# Reading an antibody interface, swap by swap, on a bacterial DNA-binding protein

The target is a DNA-binding protein from Microbacteriaceae, or possibly one domain of it.

Target sequence: MPEPVDFGAEVAAVVRAIPPAHVMTYGDVAAVLGSRASRAVGKVMAHEGSDLPWWRVVRSGGLPPVHHEARALEQYRVEGTPLRWSRDGASWRLDMRRARWSPSGDGWTDDGPPDEPDEPDGLGG

The binder is an antibody Fv, made of a heavy (VH) and a light (VL) variable domain.

Starting design: VH: EVQLVESGGGLVQPGGSLRLSCAASGFTFSSYDMSWVRQAPGKGLEWVASIDTEDGSTDYADSVKGRFTISADTSKNTAYLQMNSLRAEDTAVYYCARLADRTDAADLWGQGTLVTVSS VL: DIQMTQSPSSLSASVGDRVTITCRASQDVYKYLAWYQQKPGKAPKLLIYSATSLQSGVPSRFSGSGSGTDFTLTISSLQPEDFATYYCQQAFEYPFTFGQGTKVEIK

In silico complex, binder last:
């Protein structure tokens, strides 16, 4: 009998291919696999992702993985991953214009949505 | 004892509003996502909305998007469904359900609360 | 959106019969497939999760098989309490759509 396709294995293959100093969103990973199932990607990363470069998979808007922000920041510093800091230096996120990666090699163009806001103003704690 | 108890259903006129509550007990509420599923009389099940109780992110069926809001209060172990601009086709039994952590299968259901939208 | 199509819409069977219900997804949902049982006036009850895994407390006469797009729920020996409506649901991507249901009735 042919073995069933394992979604976790497909996710892992995409995530392992992300180069240092680069990231993909959960939605980006799902899209490479032909799906809108960013939630299912998130579940795989949470439960099966400890052996993967998990810090390279981020939330929309350039936010690091929930509950692992400090550990992710250490990895971004080691790899030289581009970050955006708030004006007062109290908060940060990924600089998605520079850090976001596509396995197709087509490069991200002007038609990608910008990450907003560029700075935390009045919304964050 | 692990349970979900819905409340807040009733009769409402088209264009009206209702707020449904889903009180959870017997488990760690913040460890599970919550969902609302409805069933019109004599019809099948329709997923309505889900909320991640940890980060607050939500998803909605297209049929209710912009009119319904799911929310959760982890301090009260309660999920809510605010229903605005109600229509006759929203008439249904509304179930709240707990989604299993890895699978998103609904492994715990309340008994449902009836919402009737009629003149 | 992913459409879930159940077959048959209804069936008649006798106690002791082997019953199969099928569910087809319009696109790959891998193993993110659940089966529920619902009796009139009651909430649905989870039977099978992840396509093949039996939920705790569910009798072993229920089994699920399949992955990807084609799934089957089997009741190996139908019991009087199994006359109900059965639904499949994909839990891979929102909206988490249900099949239209299969009513199992006494012959």
């Amino acid at each position: 009998m042919p073995e069933p396709v394992d979604f976790g294995a497909e996710v892992a293959a995409v995530v392992r291919a992300i180069p240092p100093a680069h990231v993909m969103t959960y939605g980006d990973v799902a899209a490479v696999l032909g799906s809108r199932a960013s939630r299912a990607v998130g579940k795989v990363m949470a439960h099966e992702g400890s052996d993967l470069p998990w810090w390279r998979v981020v939330r929309s808007g350039g936010l690091p993985p929930v509950h692992h922000e400090a550990r992710a920041l250490e990895q971004y510093r080691v790899e030289g991953t581009p970050l955006r800091w708030s004006r007062d230096g109290a908060s940060w996120r990924l600089d998605m214009r520079r850090a976001r990666w596509s396995p197709s090699g087509d490069g991200w163009t002007d038609d990608g949505p910008p990450d907003e806001p560029d700075e935390p103003d009045g919304l964050g704690g | 004892e692990v349970q979900l108890v819905e409340s807040g259903g009733g009769l409402v006129q088209p264009g009206g509003s209702l707020r449904l509550s889903c009180a959870a007990s017997g488990f760690t509420f913040s460890s599970y996502d919550m969902s609302w599923v409805r069933q019109a009389p004599g019809k099948g099940l329709e997923w309505v909305a889900s909320i991640d109780t940890e980060d607050g992110s939500t998803d909605y069926a297209d049929s209710v998007k912009g009119r319904f809001t799911i929310s959760a209060d982890t301090s009260k172990n309660t999920a809510y469904l605010q229903m605005n601009s109600l229509r006759a086709e929203d008439t249904a039994v509304y179930y709240c359900a707990r989604l299993a952590d890895r699978t998103d299968a609904a492994d715990l259901w309340g008994q449902g609360t009836l919402v009737t939208v009629s003149s | 959106d992913i459409q879930m199509t159940q077959s048959p819409s209804s069936l008649s069977a006798s106690v002791g019969d082997r019953v199969t219900i099928t569910c087809r997804a319009s696109q790959d949902v891998y193993k993110y497939l659940a089966w529920y049982q619902q009796k009139p006036g009651k909430a649905p009850k989870l039977l099978i999760y992840s396509a093949t895994s039996l939920q705790s407390g569910v009798p072993s006469r229920f089994s699920g098989s399949g992955s990807g797009t084609d799934f089957t729920l089997t009741i190996s020996s139908l019991q009087p309490e199994d006359f109900a409506t059965y639904y499949c649901q994909q839990a891979f991507e929102y909206p988490f759509t249900f099949g239209q249901g299969t009513k199992v009735e006494i012959k």

The site spans helical residues Phe7, Glu10, Arg39, Ala40, Lys43 and His47, plus loop residues including Val5, Ser35, Arg36, Ala37 and His67. Antibody residues always carry a VH or VL label and are numbered sequentially along each chain; unlabelled residues belong to the target.

Every structure and binding outcome here is a computer prediction, with nothing measured. Each variant is built on and compared with the reference, the best design so far, beginning with the starting design.

## 1. VH 99 and 104

Two CDR-H3 swaps, VH leucine 99 to serine and VH aspartate 104 to arginine, are predicted to make binding much weaker. In the reference, VH Leu99 only grazes Arg39, while VH Asp104 forms a salt bridge with it. The variant has no reliable pose. Placing a positive charge beside Arg39 is the likelier problem, though the serine may contribute.

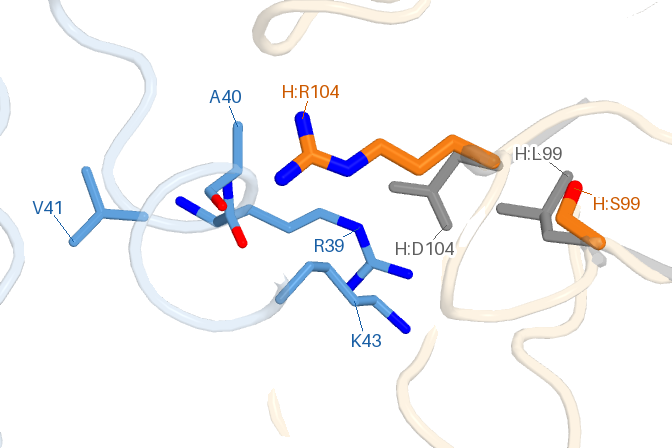
VH Ser99 and VH Arg104 overlaid on the reference pose near Arg39 and Lys43, with old side chains gray, new ones orange and target residues blue. Throughout, dashed lines are the polar contacts of just the one model drawn; a bond that most other predictions lack is treated as absent in the text.

## 2. VH 33 and VL 93

VH aspartate 33 to threonine, paired with VL glutamate 93 to serine, leaves predicted binding about level, so the reference stays. In CDR-H1, VH Thr33 replaces salt bridges to Arg39 and Lys43 with a hydrogen bond to Arg39. In CDR-L3, VL Glu93 hydrogen-bonds to Ser35 and the Arg36 backbone and pairs with Arg36's charge, whereas serine merely brushes Ala37 and Ala40. The antibody docks differently, which may offset these losses.

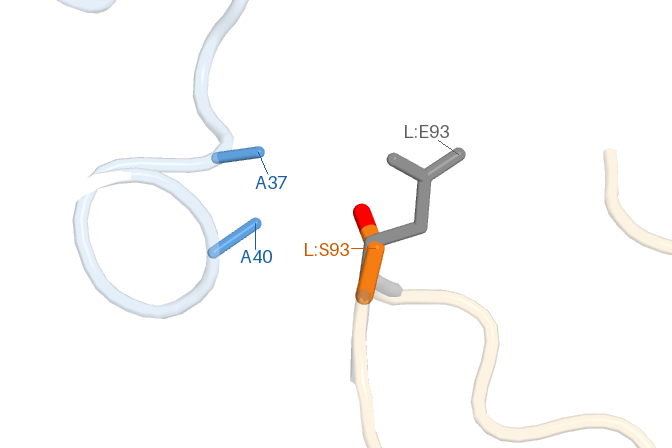
VL glutamate 93 to serine near Ala37 and Ala40, with the old binder overlaid on the new pose.

## 3. VH 104

With VH aspartate 104 to tyrosine alone, the predicted effect is strongly negative. The salt bridge to Arg39 is no longer possible, and no convincing pose emerges. A bulky, neutral ring seems a poor substitute for a small acid beside this positive patch.

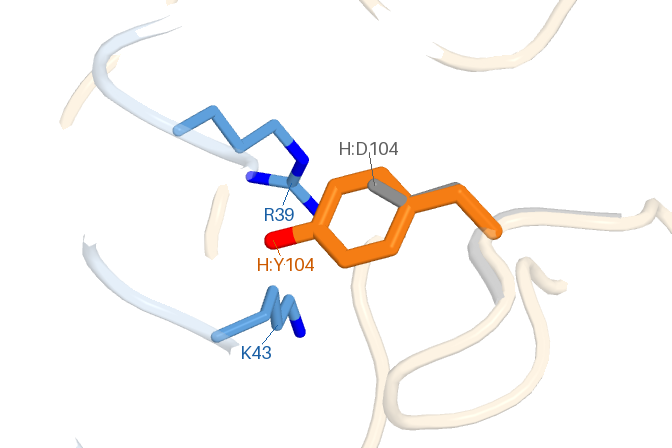
VH Tyr104 overlaid on the reference pose beside Arg39 and Lys43.

## 4. VH 102 and VL 92

This variant combines VH arginine 102 to histidine with VL phenylalanine 92 to tryptophan and is predicted to bind far more weakly. VH Arg102 normally rests against His47, and VL Phe92 nestles among Phe7, Ser35, Ala37 and Ala40. The variant cannot be placed with confidence. Tryptophan may crowd that niche, or histidine may lack arginine's reach.

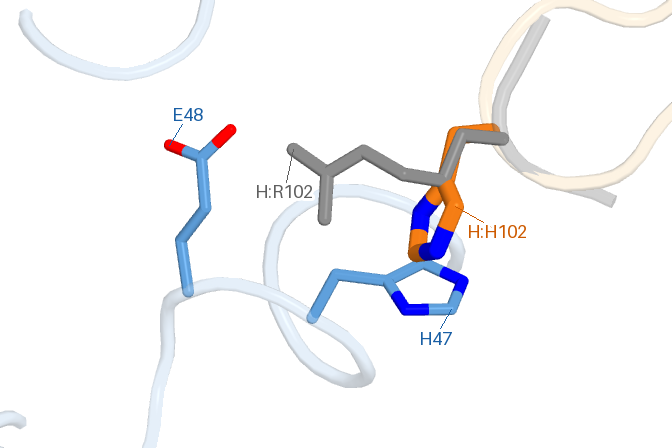
VH arginine 102 to histidine, overlaid on the reference pose near His47 and Glu48.

## 5. VL 30

Swapping VL tyrosine 30 to leucine in CDR-L1 has a negative predicted effect. The tyrosine lies against Val5, Phe7 and Glu10 and hydrogen-bonds to Glu10. Leucine, with neither ring nor hydroxyl, ends up against Val44 and His47 in a different pose. Tyrosine's mix of flat surface and polar tip probably helps anchor this edge.

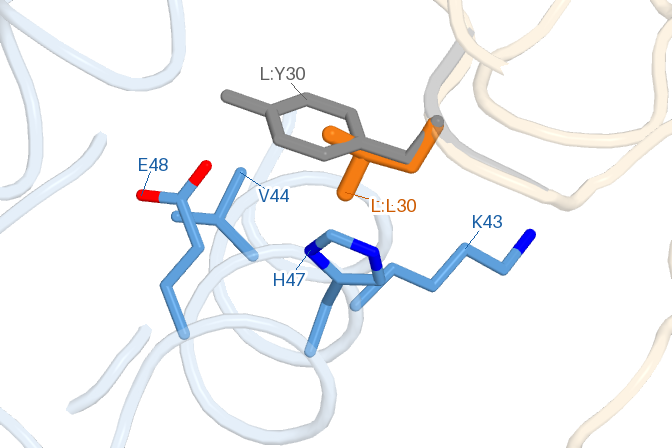
VL tyrosine 30 to leucine near Val44 and His47, with the old binder overlaid on the new pose.

## 6. VL 92 and 93

Together, VL phenylalanine 92 to threonine and VL glutamate 93 to aspartate weaken predicted binding sharply. The modelled pose becomes uncertain. Threonine offers little of the ring's surface to Phe7 and the nearby alanines, while aspartate keeps the charge but shortens the reach toward Ser35 and Arg36. Either could be responsible.

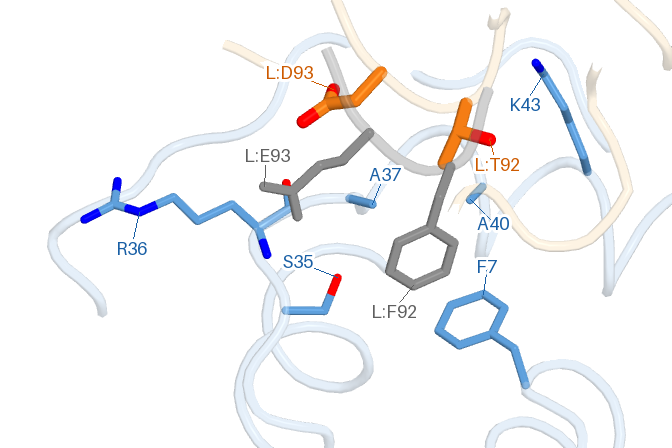
VL Thr92 and VL Asp93 with Phe7, Ser35, Arg36, Ala37 and Ala40.

## 7. VL 93

VL glutamate 93 to alanine makes essentially no difference to predicted binding, and is not kept. The polar links to Ser35 and Arg36 vanish, leaving a faint contact with Ala40. As in variant 2, the pose changes. The glutamate may therefore support one docking arrangement while this antibody has a comparable alternative.

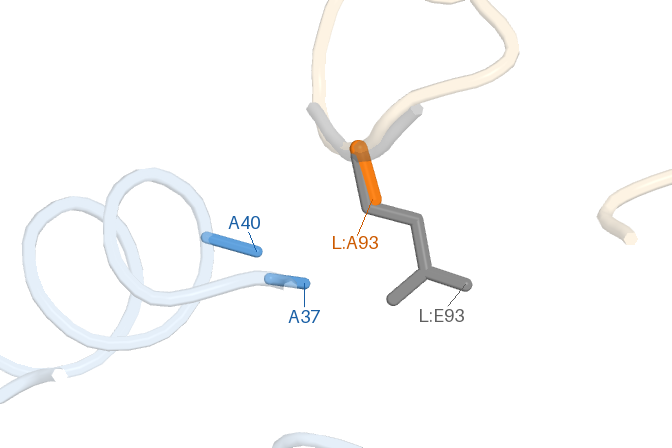
VL glutamate 93 to alanine near Ala37 and Ala40, with the old binder overlaid on the new pose.

## 8. VL 32

The variant carrying VL tyrosine 32 to histidine is predicted to bind much more weakly. This CDR-L1 tyrosine sits against Phe7, and with histidine there is no dependable pose. A smaller, more polar ring probably covers this hydrophobic spot too poorly.

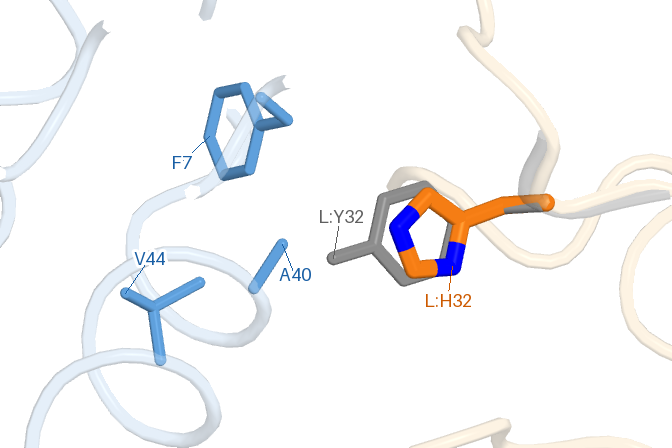
VL His32 overlaid on the reference pose near Phe7, Ala40 and Val44.

## 9. VH 99 and 101

For VH leucine 99 to valine plus VH aspartate 101 to leucine, the predicted effect is heavily negative. VH Asp101 holds Lys43 through a salt bridge and a backbone hydrogen bond, and also hydrogen-bonds to His47. Leucine's side chain can make no polar bonds, and the docking becomes unreliable. That loss looks more serious than trimming the peripheral VH Leu99, but the swaps are not separated.

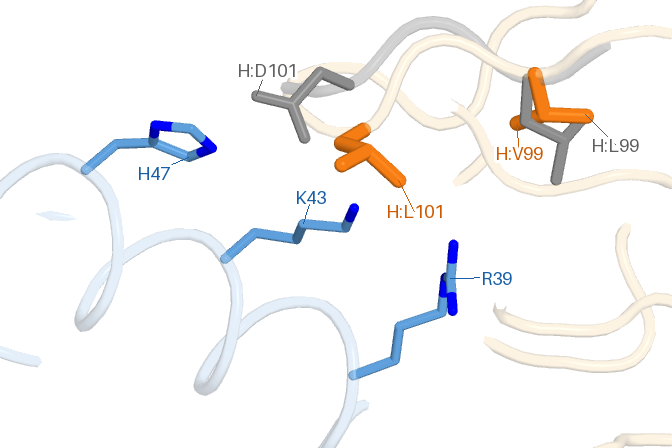
VH Val99 and VH Leu101 overlaid on the reference pose near Arg39, Lys43 and His47.

## 10. VL 30 and 92

Predicted binding falls steeply with VL tyrosine 30 to glycine and VL phenylalanine 92 to leucine. Both original rings touch Phe7, and no trustworthy pose remains without them. Glycine also forfeits the hydrogen bond to Glu10, so this pair cannot tell us whether leucine alone would be tolerated.

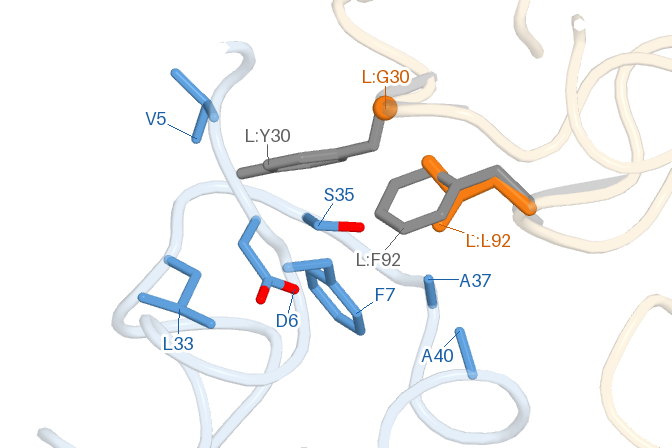
VL Gly30 and VL Leu92 overlaid on the reference pose near Val5, Phe7 and Ala40.

## 11. VH 102 and VL 93

Here VH arginine 102 to glycine accompanies VL glutamate 93 to arginine, and the antibody is predicted to bind far more weakly. Its placement is unresolved. Glycine removes the side chain resting on His47 and may loosen CDR-H3, while the new arginine could repel Arg36, the glutamate's former partner.

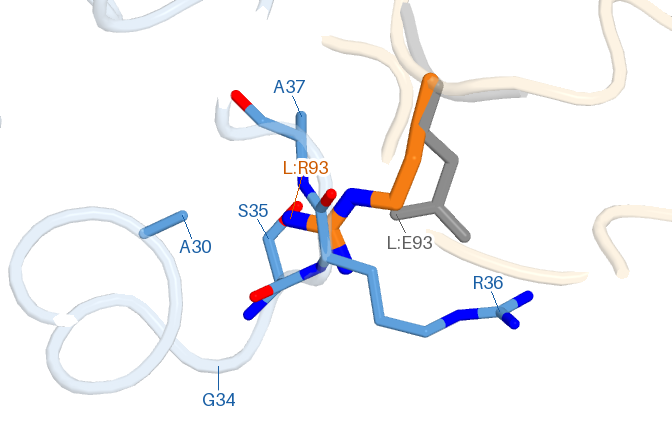
VL glutamate 93 to arginine, overlaid on the reference pose near Ser35, Arg36 and Ala37.

## 12. VL 32 and 93

The predicted effect of VL tyrosine 32 to arginine with VL glutamate 93 to proline is strongly negative. Again, no clear pose forms. Arginine replaces a ring against Phe7 with a positive charge near Lys43, and proline gives up the bonds to Ser35 and Arg36 while possibly distorting CDR-L3.

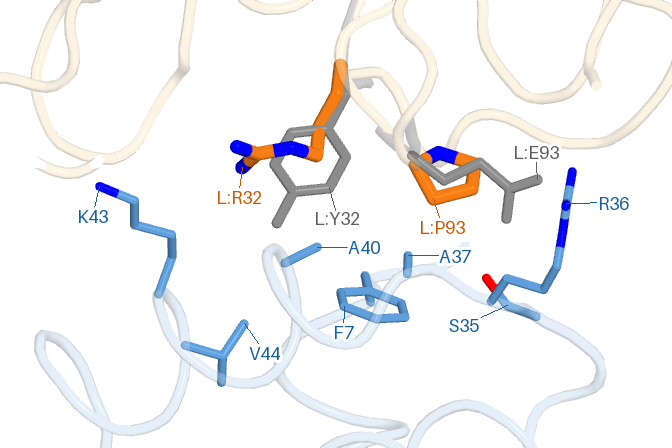
VL Arg32 and VL Pro93 overlaid on the reference pose near Phe7, Arg36 and Lys43.

## 13. VL 94

With VL tyrosine 94 to aspartate, the variant is predicted to bind more tightly and becomes the reference. The tyrosine, in CDR-L3, lies against Arg39 and hydrogen-bonds to it; the aspartate only skims Arg36. VH Asp101 also loses its salt bridge to Lys43. These contacts do not explain the gain, though extra negative charge near a basic surface might help.

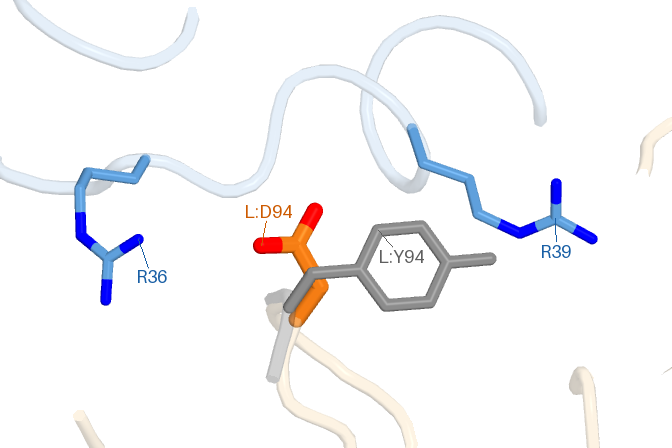
VL tyrosine 94 to aspartate beside Arg36 and Arg39.

## 14. VH 33 and 104

VH aspartate 33 to leucine and VH aspartate 104 to glutamine together give weaker predicted binding. In the current reference, each aspartate forms salt bridges with Arg39 and Lys43. VH Leu33 simply leans on Arg39, VH Gln104 makes only glancing contacts, and VH Asp101 loses its backbone hydrogen bond to Lys43. Arg39 gains salt bridges to VH Asp52 and VH Asp59 and a hydrogen bond to VH Ser57, apparently without full compensation.

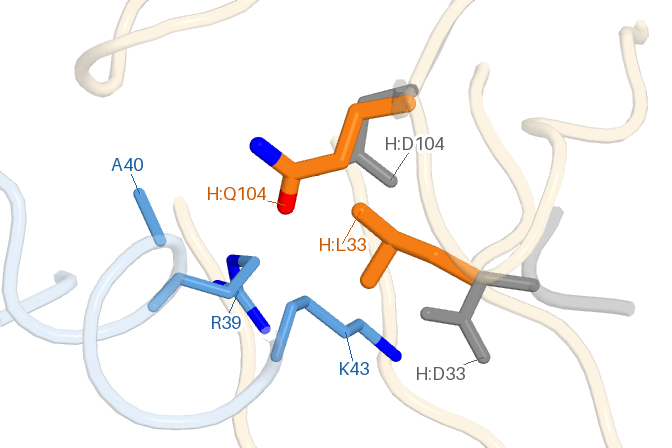
VH Leu33 and VH Gln104 with Arg39, Ala40 and Lys43.

## 15. VL 32 and 94

Combining VL tyrosine 32 to tryptophan with VL aspartate 94 to phenylalanine has a positive predicted effect, and both swaps enter the reference. Where the tyrosine touches Phe7, the larger VL Trp32 reaches Ala40 and Lys43. VL Phe94 trades a faint contact with Arg36 for packing against Arg39. Aromatic faces suit the long side chains of lysine and arginine, so either ring could supply the gain.

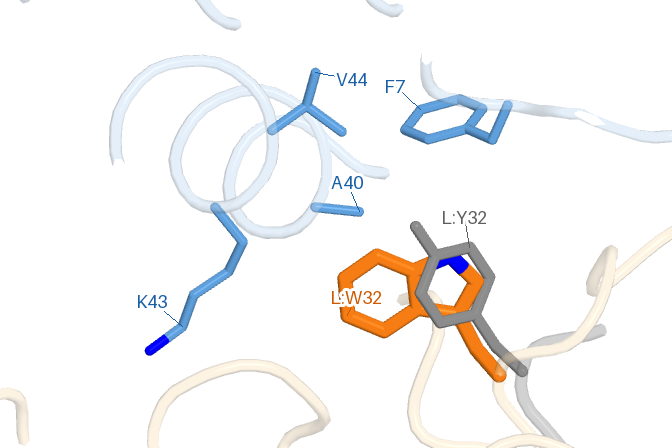
VL tyrosine 32 to tryptophan near Phe7, Ala40, Lys43 and Val44.

## 16. VH 33 and 53

A variant with VH aspartate 33 to threonine and VH threonine 53 to leucine is predicted to bind more tightly, making it the reference. VH Thr33 gives up the salt bridges to Arg39 and Lys43 but still lies against Arg39 and hydrogen-bonds to it. VH position 53, in CDR-H2, has no lasting target contact before or after, and neighbouring VH Glu54 loses its hydrogen bond to His67. The contacts offer no clear reason for the gain, and neither swap can take sole credit.

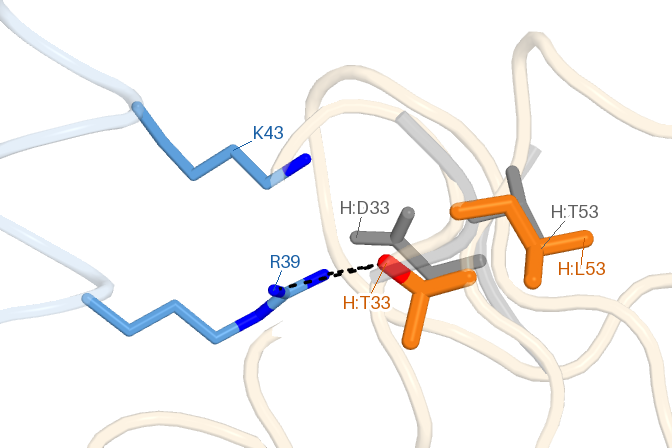
VH Thr33 and VH Leu53, shown with Arg39 and Lys43.

## 17. VL 93

Changing VL glutamate 93 to glycine has a large negative predicted effect. The hydrogen bonds to Ser35 and the Arg36 backbone disappear, and the glycine just grazes Ala40 in an altered pose. Alanine and serine were tolerated in the starting background, so lost bonds may not be the whole story. Glycine may make the loop too flexible, or this reference may depend more on the glutamate.

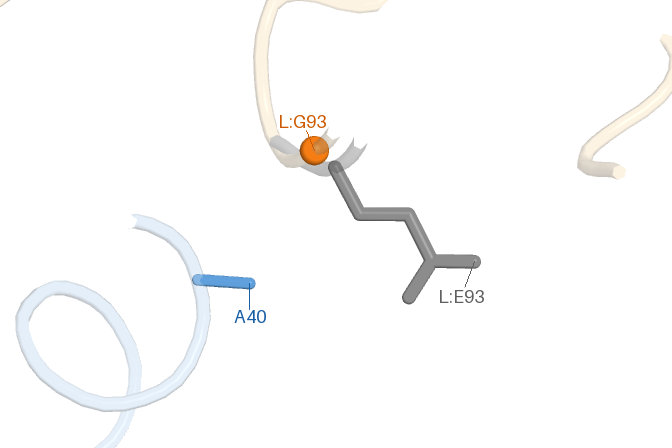
VL glutamate 93 to glycine near Ala40, with the old binder overlaid on the new pose.

## The resulting design

The best design is variant 16, which differs from the start by VH Thr33, VH Leu53, VL Trp32 and VL Phe94. It is predicted to bind much more tightly than the starting design, with a confidently modelled interface.

Final design: VH: EVQLVESGGGLVQPGGSLRLSCAASGFTFSSYTMSWVRQAPGKGLEWVASIDLEDGSTDYADSVKGRFTISADTSKNTAYLQMNSLRAEDTAVYYCARLADRTDAADLWGQGTLVTVSS VL: DIQMTQSPSSLSASVGDRVTITCRASQDVYKWLAWYQQKPGKAPKLLIYSATSLQSGVPSRFSGSGSGTDFTLTISSLQPEDFATYYCQQAFEFPFTFGQGTKVEIK

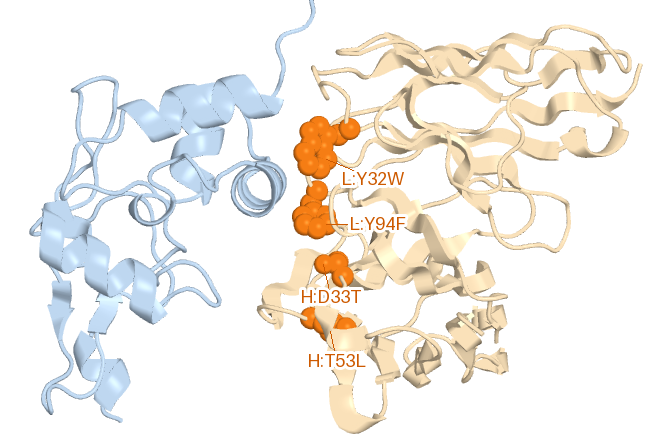
The whole final complex, with the target pale blue, the binder pale orange and side chains that differ from the start as orange spheres.

## What this target wants

The predictions favor aromatic cover around Phe7. VL Tyr30 adds a hydrogen bond to Glu10, VL Trp32 spans Phe7, Ala40 and Lys43 in the final model, and VL Phe92 fills the niche by Ala37. Leucine at VL 30 and histidine at VL 32 each weaken predicted binding on their own. Every replacement of VL Phe92 also fares badly, though always alongside another swap.

At Arg39 and Lys43, the predictions favor keeping the CDR-H3 acids, VH Asp101 and VH Asp104, with neighbouring VH Arg102 resting on His47. Not every partner needs a charge: Arg39 pairs with VH Asp52 but also accepts VH Thr33 and VL Phe94. Near Arg36, which forms a salt bridge with VL Asp1, VL Glu93 is the safest choice for preserving the pose.

The changes to avoid, as modelled, are stripping rings from around Phe7, removing the CDR-H3 acids, placing arginine against the target's positive residues, and putting glycine at VL 93.